# Side-chain substitutions in a nanobody against a Streptomyces gamma carbonic anhydrase family protein

The starting design is a 113-residue nanobody, modelled against a largely acidic, helical face of a gamma carbonic anhydrase family protein from Streptomyces. All structures and changes in binding described here are predictions, with no laboratory measurement behind them.

Target: MIHHYQGRVPDVSPTAYVAPSADLIGAVTVADQASIWFQAVLRADQNEIRIGARSNVQDGTVIHCDTSQWHGRPVVIGEDVTIGHKVHLHGCTIGDRCVVGSGSVVMDGADLPPYTFVAVGSVVRPNYSPKPGMLLVGNPARALRPLTDDERDYIERASDSYLDLAKNYSERTD

Starting nanobody: DVQLQASGGGSVQAGGSLRLSCVASQNINSFDDVGWYRQVPGSQRERVALISNRGTRYAGSVEGRFTISRDNAKNSIYLQMNNLKPEDSAVYYCRARGSGKYWGQGTQVTVSS

Predicted complex (target, then binder):
């Protein structure tokens, strides 16, 4: 469902896919070929949420951000990003070609540079910013090691796979 | 063992064009995908263009300006780069992926303003 809030309207690219059970509220931008999956909630009633091109926000993920008047930050997701199932993002920045594993939490002011891989179930604490290209693991998450070539390849294939899925779901007639 | 030989890099002024070539030592149809990557010193390598059985894909920064193609008879992969920008300056690598991953030698592209 697309929800207007106090004159703020979600801006969804014609080439993006938004599942019927997803809720987008207020100042949400969904760029070209991005996809928002079932029961995801993107609530931009106090600040902005921006989803970059070809990025996917998977089932049950919840995204929110506080007003800048309380030092809140928008949620900014770059291009070719995969946000796994049931992720919680709050007031954070996620660079291009990142993966946030299912069940993870990423808190206010976290700034994940390109090719960050957050392992499933991890908790990224406020204001954390690792070096680019790192695997983050744990609660609280720590940079464990640089990504392998296979893990970088996985990031690219995951994004490609969701482009195909989004096209297929957009063409569905049932 | 698969060999990939990349060529065609060089210096060009902004707005110009270059064509990169990559010759494989075996039939390029035997791979799951073939493509071009680029890297600027101090940055992560990024995918520029890919050909697979699903078609072609491009990085957003090059879409509309770059065209990847292949010539199966010559076991060659090409990248036509038009309307080049200083931001396109990088070392470009071809890659083939199948049961393993194989990289060509880098070829430098330098775009001056």
């Amino acid at each position: 469902m697309i929800h207007h809030y106090q004159g703020r309207v979600p801006d969804v690219s014609p080439t993006a896919y938004v599942a019927p059970s997803a809720d987008l509220i207020g100042a949400v931008t969904v760029a070209d070929q991005a996809s928002i999956w079932f029961q995801a909630v993107l609530r931009a009633d106090q600040n902005e949420i921006r989803i970059g091109a070809r990025s996917n926000v998977q089932d049950g993920t919840v995204i929110h951000c506080d007003t800048s008047q309380w030092h809140g930050r928008p949620v900014v997701i770059g291009e070719d990003v995969t946000i796994g199932h049931k992720v919680h993002l709050h007031g954070c920045t996620i660079g291009d070609r990142c993966v946030v594993g299912s069940g993870s939490v990423v808190m206010d002011g976290a700034d994940l540079p390109p090719y960050t891989f957050v392992a499933v179930g991890s908790v990224v604490r406020p204001n954390y910013s690792p070096k680019p290209g790192m695997l983050l693991v744990g609660n609280p998450a720590r940079a464990l090691r640089p990504l392998t070539d296979d893990e970088r390849d996985y990031i690219e294939r995951a994004s490609d796979s969701y482009l195909d899925l989004a096209k297929n779901y957009s063409e569905r007639t049932d | 063992d698969v060999q990939l030989q990349a060529s065609g890099g060089g210096s060009v002024q902004a707005g110009g064009s270059l064509r990169l070539s990559c010759v494989a030592s075996q039939n390029i149809n035997s791979f799951d995908d073939v493509g071009w990557y680029r890297q600027v010193p101090g940055s992560q390598r990024e995918r520029v263009a890919l050909i697979s059985n699903r078609g072609t894909r491009y990085a957003g920064s090059v879409e509309g300006r770059f065209t990847i193609s292949r010539d199966n008879a010559k076991n060659s992969i090409y990248l036509q780069m038009n309307n080049l920008k200083p931001e396109d300056s990088a070392v470009y690598y071809c890659r083939a992926r199948g049961s393993g991953k194989y990289w060509g030698q880098g070829t430098q592209v330098t775009v001056s303003s």

Residues are numbered sequentially along each chain, without an antibody numbering scheme. In CDR2, R54 and R57 form salt bridges with target D164. In CDR3, R95 pairs with target D153 and K101 with D149 and D150, while R97 lies near the like-charged target R157. Framework residues Y37, Q44, R45 and R47 add contacts with target Y115, G133, D149, R152, E156 and D160.

Each variant derives from the best design so far, called the parent. Substitutions always refer to the nanobody.

## 1. R95K

R95 in CDR3 forms a salt bridge with target D153. The model finds the lysine variant about as likely to bind as the parent, which is retained. K95 makes the same bridge, suggesting that either positive side chain serves.

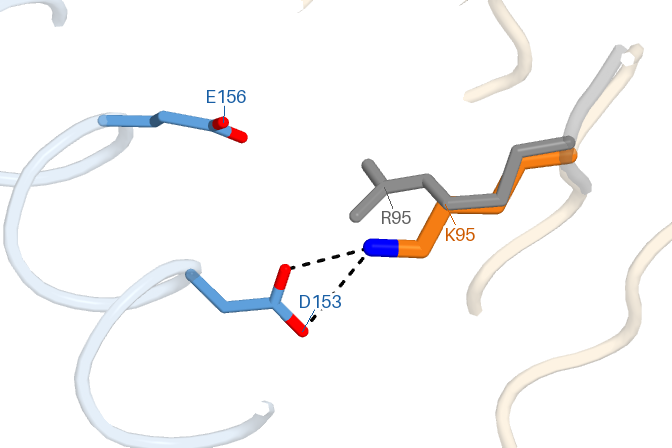
R95K beside target D153 and E156, with the old side chain in gray, the new one in orange and target residues in blue. Throughout, dashed lines are the polar contacts of just the one model drawn; some don't hold up in repeat predictions, and the text doesn't count them.

## 2. R54Y/R57P/R97K

R54 and R57 both pair with target D164, R57 also lies against L163, and R97 sits near target R157. By the model, this variant is far less likely to bind, and it is discarded. No reliable pose emerges. Removing both charges facing D164 is a plausible cause, although the three effects cannot be separated.

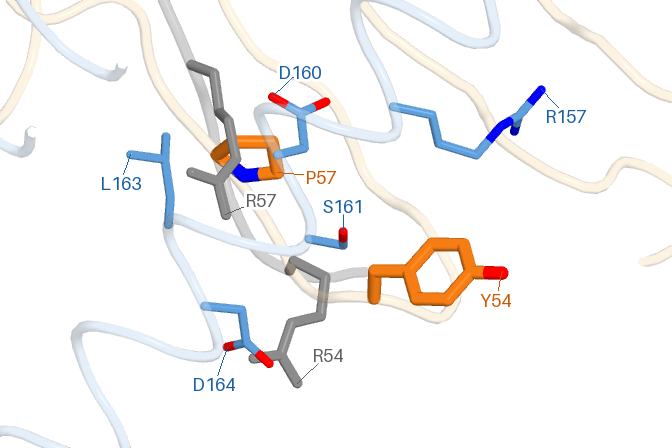
R54Y and R57P with target R157, D160, L163 and D164.

## 3. R54H/R95K/G100D

R54 bridges to target D164 and R95 to D153, while G100 has no lasting contact. Binding becomes more likely in the model, and the variant becomes the parent.

The pose shifts. H54 packs against target D160 and L163 and hydrogen-bonds to D164, K95 keeps its bridge, and D100 finds no stable partner. Nanobody D32 and R47 gain salt bridges with target R157 and D80, respectively, while nanobody D33 approaches the like-charged D160. The framework gives up packing against target E156 and Y115 and its bridge to D149. Histidine's compact, polar ring may suit its site, but G100D could also contribute.

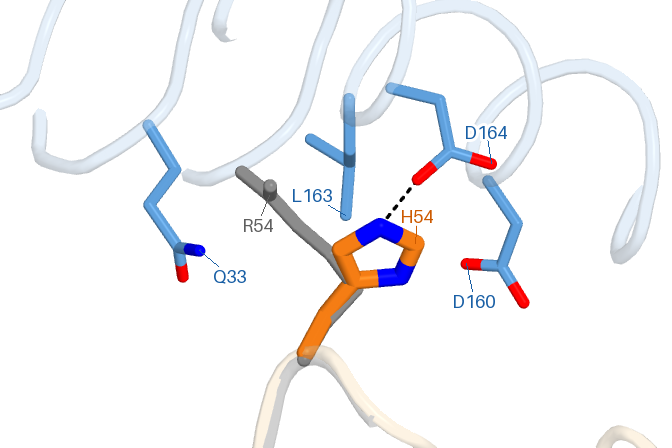
R54H with target Q33, D160, L163 and D164, the old binder superimposed on the new pose.

## 4. D33Y/K101R

D33 in CDR1 lies near target D160, and K101 now bridges to D150 and D153. The predicted likelihood of binding falls sharply, so the parent stands. The model cannot place the variant with confidence. Since arginine preserves the charge, the bulk or shape of either new residue may be responsible.

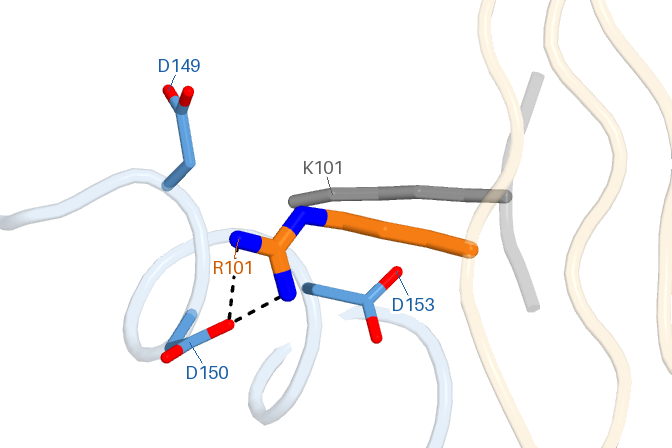
K101R with target D149, D150 and D153.

## 5. R57Q/K95S

Nanobody R57 now rests against target R54 and bridges to D80 and D160, while K95 pairs with D153. The model rates this variant much less likely to bind, and it is dropped. Its pose is uncertain, probably because neutral side chains cannot replace the salt bridges at these sites.

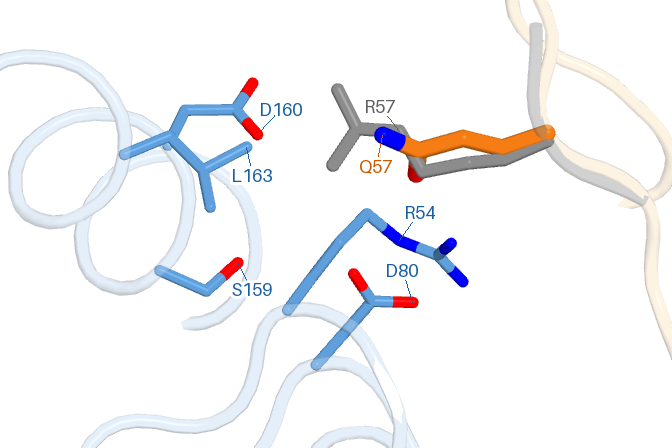
R57Q with target R54, D80, D160 and L163, the variant superimposed on the parent's pose.

## 6. H54Y

H54 packs against target D160 and L163 and hydrogen-bonds to D164. Tyrosine alone makes predicted binding far less likely, and histidine stays. No dependable pose is found. The longer ring may be unable to combine that packing with the hydrogen bond, a misfit that could also have affected variant 2.

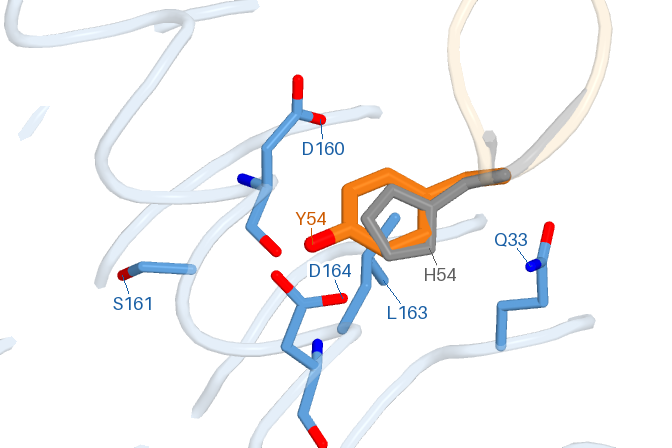
H54Y with target D160, L163 and D164, the variant overlaid on the parent's pose.

## 7. D32Q/R57N/R97H

D32 pairs with target R157, and R57 with D80 and D160. Nanobody R97 bridges to target D153 and E156 while lying against R157. According to the model, the variant is much less likely to bind and is set aside. It has no well-defined pose, perhaps because three charged partners disappear together.

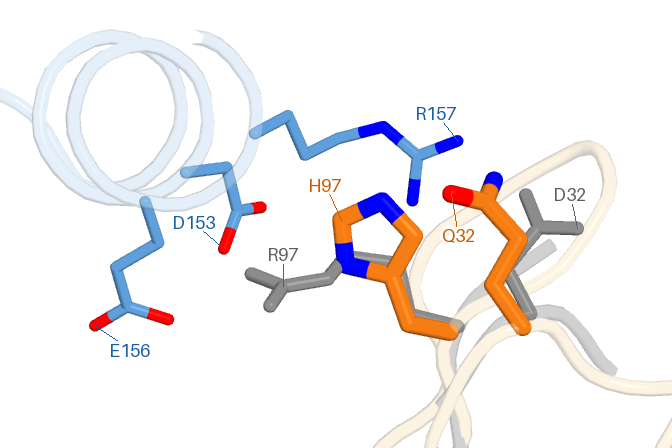
D32Q and R97H with target D153, E156 and R157, the variant overlaid on the parent's pose.

## 8. K101Y

K101 forms salt bridges with target D150 and D153 and packs against the latter. With tyrosine here, the model judges the nanobody more likely to bind, and the substitution is carried forward.

Y101 packs against target D149 and D153 and hydrogen-bonds to D149 and D150, including the backbone of D150. Elsewhere, the bridge from nanobody D32 to target R157 is lost. A broad ring with a hydroxyl group apparently suits this acidic patch better than a flexible, exposed charge.

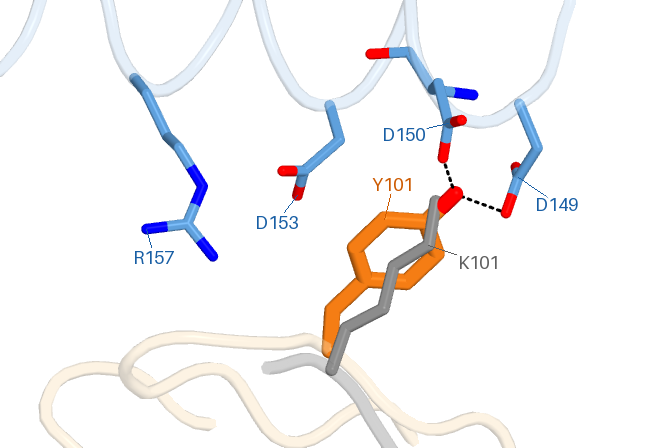
K101Y with target D149, D150, D153 and R157.

## 9. R97G/G98H

Nanobody R97 pairs with target D153 and E156, and the backbone of G98 hydrogen-bonds to R157. Modelled binding is far less likely, leaving the parent in place. The variant cannot be positioned reliably, which could reflect lost salt bridges, an altered CDR3 conformation or both.

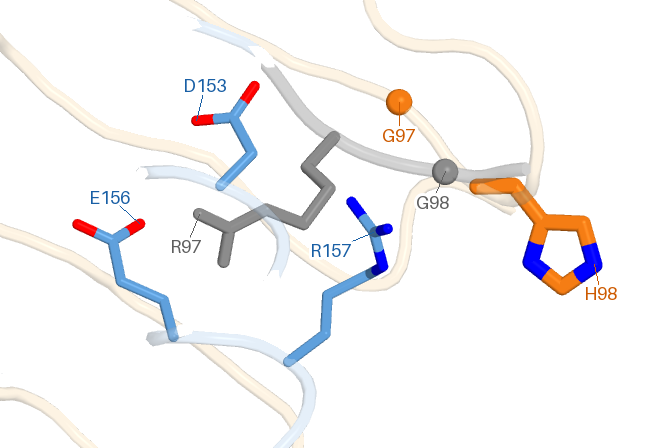
R97G and G98H with target D153, E156 and R157.

## 10. K95Y/Y101R

K95 bridges to target D153, and Y101 contacts D149, D150 and D153. The model gives this pair a much lower chance of binding, and neither substitution is kept. The pose is unresolved. Moving the charge to position 101 does not appear to compensate for removing both the K95 bridge and the Y101 packing.

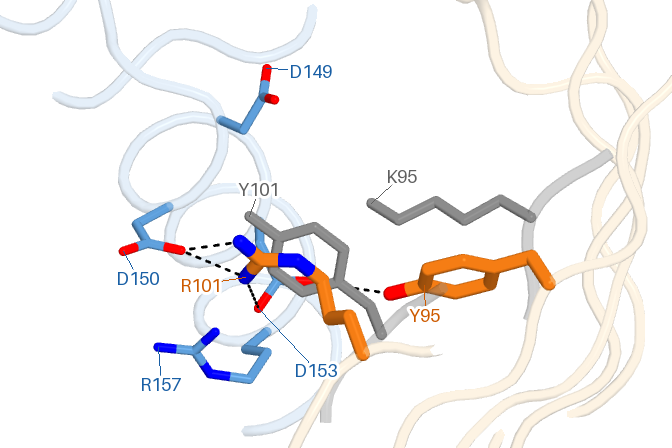
K95Y and Y101R with target D149, D150, D153 and R157.

## 11. N29S

N29 in CDR1 has no persistent contact with the target. The predicted chance of binding is essentially unchanged, so the parent remains. S29 likewise finds no partner, consistent with a position outside the interface.

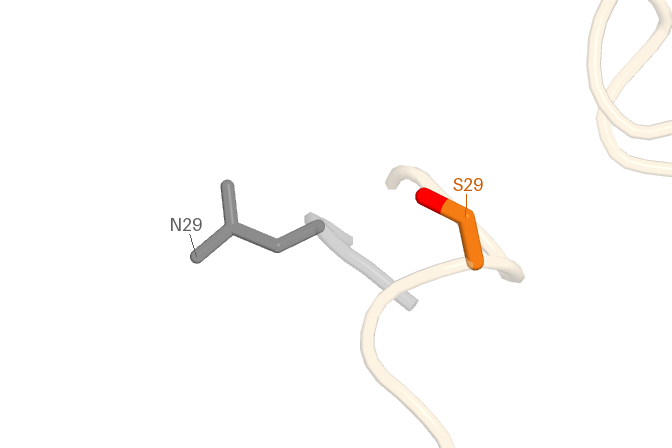
N29S, with the old binder superimposed on the new pose and no target residue near enough to draw.

## 12. D100W

D100 in CDR3 only grazes target R157. The tryptophan variant is far less likely to bind in the model and is rejected. It yields no trustworthy pose. The parent's contacts do not explain so large an effect, though a bulky ring might disturb a loop that accommodates glycine and aspartate.

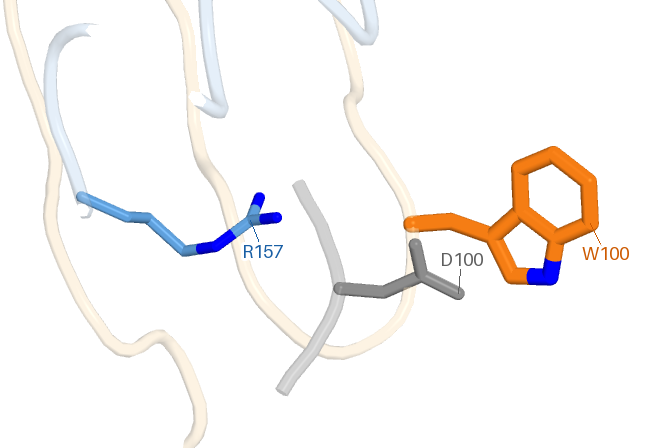
D100W with target R157.

## 13. G98Y

G98 hydrogen-bonds to target R157 through its backbone. Tyrosine greatly reduces the modelled likelihood of binding, and glycine is retained. No convincing pose results. Glycine permits backbone angles that other residues disfavor, and CDR3 may need them to present this bond.

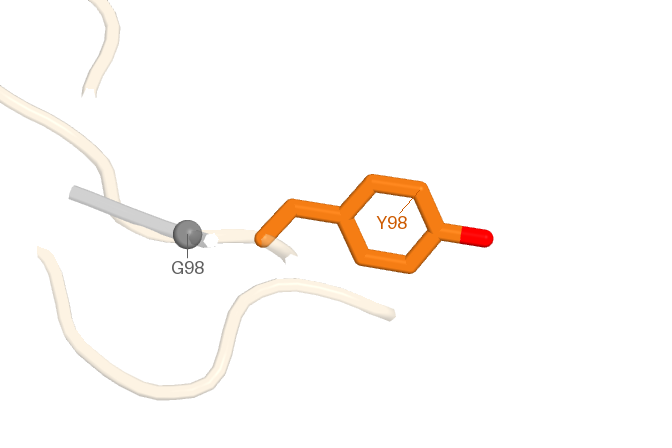
G98Y, with no target residue close enough to draw.

## 14. R97Y/Y101P

Nanobody R97 contacts target D153, E156 and R157, while Y101 covers D149, D150 and D153. Binding is predicted to be much less likely, and the parent is kept. The placement is again uncertain. Two sets of side-chain contacts are removed, and proline may also constrain the loop.

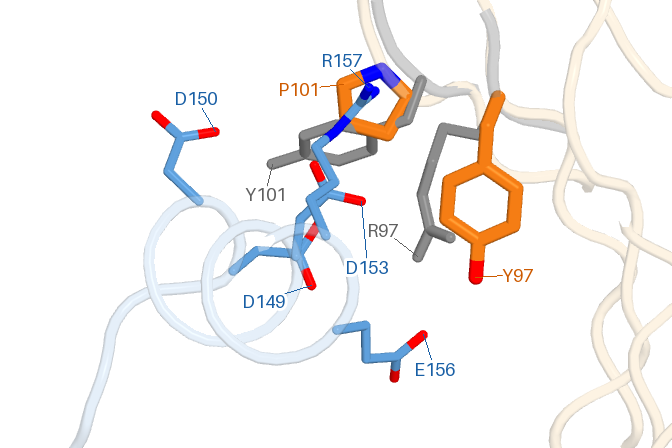
R97Y and Y101P with target D149, D150, D153, E156 and R157, the variant superimposed on the parent's pose.

## 15. D33S/S99K

D33 sits near the like-charged target D160, and S99 makes only marginal contact with R157. The model considers this variant more likely to bind, and it replaces the parent.

S33 has no stable target contact, and K99 hydrogen-bonds to target R157 through its backbone. Nanobody R97 exchanges its bridges with target D153 and E156 for one with D160. Relieved repulsion, the new hydrogen bond and a more positive net charge could each help, but neither substitution is tested alone.

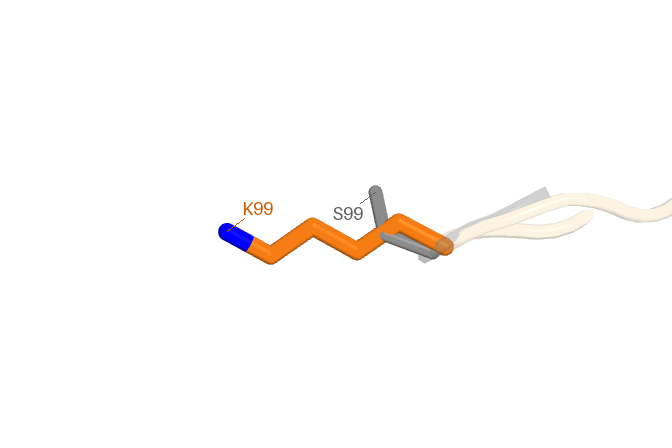
S99K, with no target residue close enough to draw.

## 16. H54K/G98D

H54 packs against target L163 and D164 and hydrogen-bonds to the latter, while the G98 backbone bonds to R157. By the model, the variant is far less likely to bind, so the parent stands.

K54 packs against target D160 and L163 and bridges to D164, and nanobody R97 regains its bridge to D153. D98, however, loses the bond to R157. Given variant 13, replacing glycine is the likelier cause, although a cost from lysine cannot be excluded.

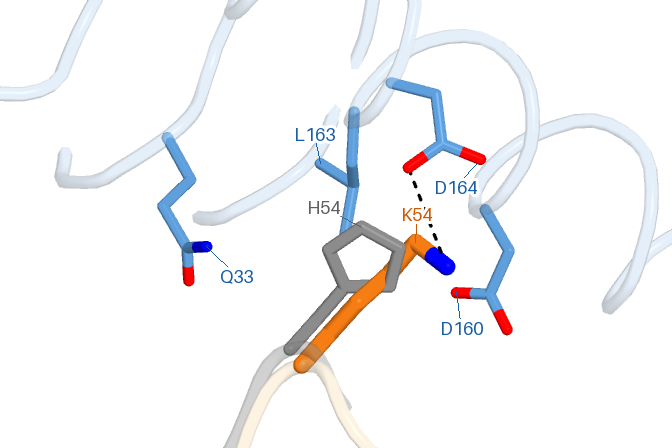
H54K with target Q33, D160, L163 and D164.

## The final design and what the target favors

The best design is variant 15, which carries D33S/R54H/R95K/S99K/G100D/K101Y. The model places it confidently and finds it far more likely to bind than the starting nanobody.

Final nanobody: DVQLQASGGGSVQAGGSLRLSCVASQNINSFDSVGWYRQVPGSQRERVALISNHGTRYAGSVEGRFTISRDNAKNSIYLQMNNLKPEDSAVYYCKARGKDYYWGQGTQVTVSS

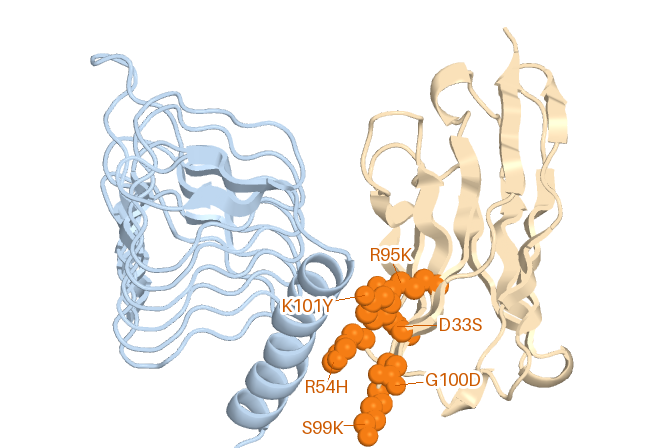
The final complex, with the target in pale blue, the nanobody in pale orange and the substituted side chains as orange spheres.

The predictions favor positive side chains facing the target's acidic residues: lysine or arginine at nanobody position 95 for D153, arginine at 57 for D80 and D160, and arginine at 97 for D160. Support for the last two is less direct, since they are only replaced in combination. In the framework, left unchanged throughout, R47 pairs with target D80 and E156, Y37 contacts E156, and Q44 and R45 hydrogen-bond to R152.

At the ends of the acidic stretch, the model favors polar rings that both pack and hydrogen-bond: tyrosine at nanobody position 101 against target D149, D150 and D153, and histidine at 54 against L163 and D164. Between them, target R157 is met by the backbones of G98 and K99, with glycine preferred at 98. A small neutral residue at 33 together with lysine at 99 is also favored.

The predictions argue against tyrosine at 54 or 98, tryptophan at 100, and removing several salt bridges at once.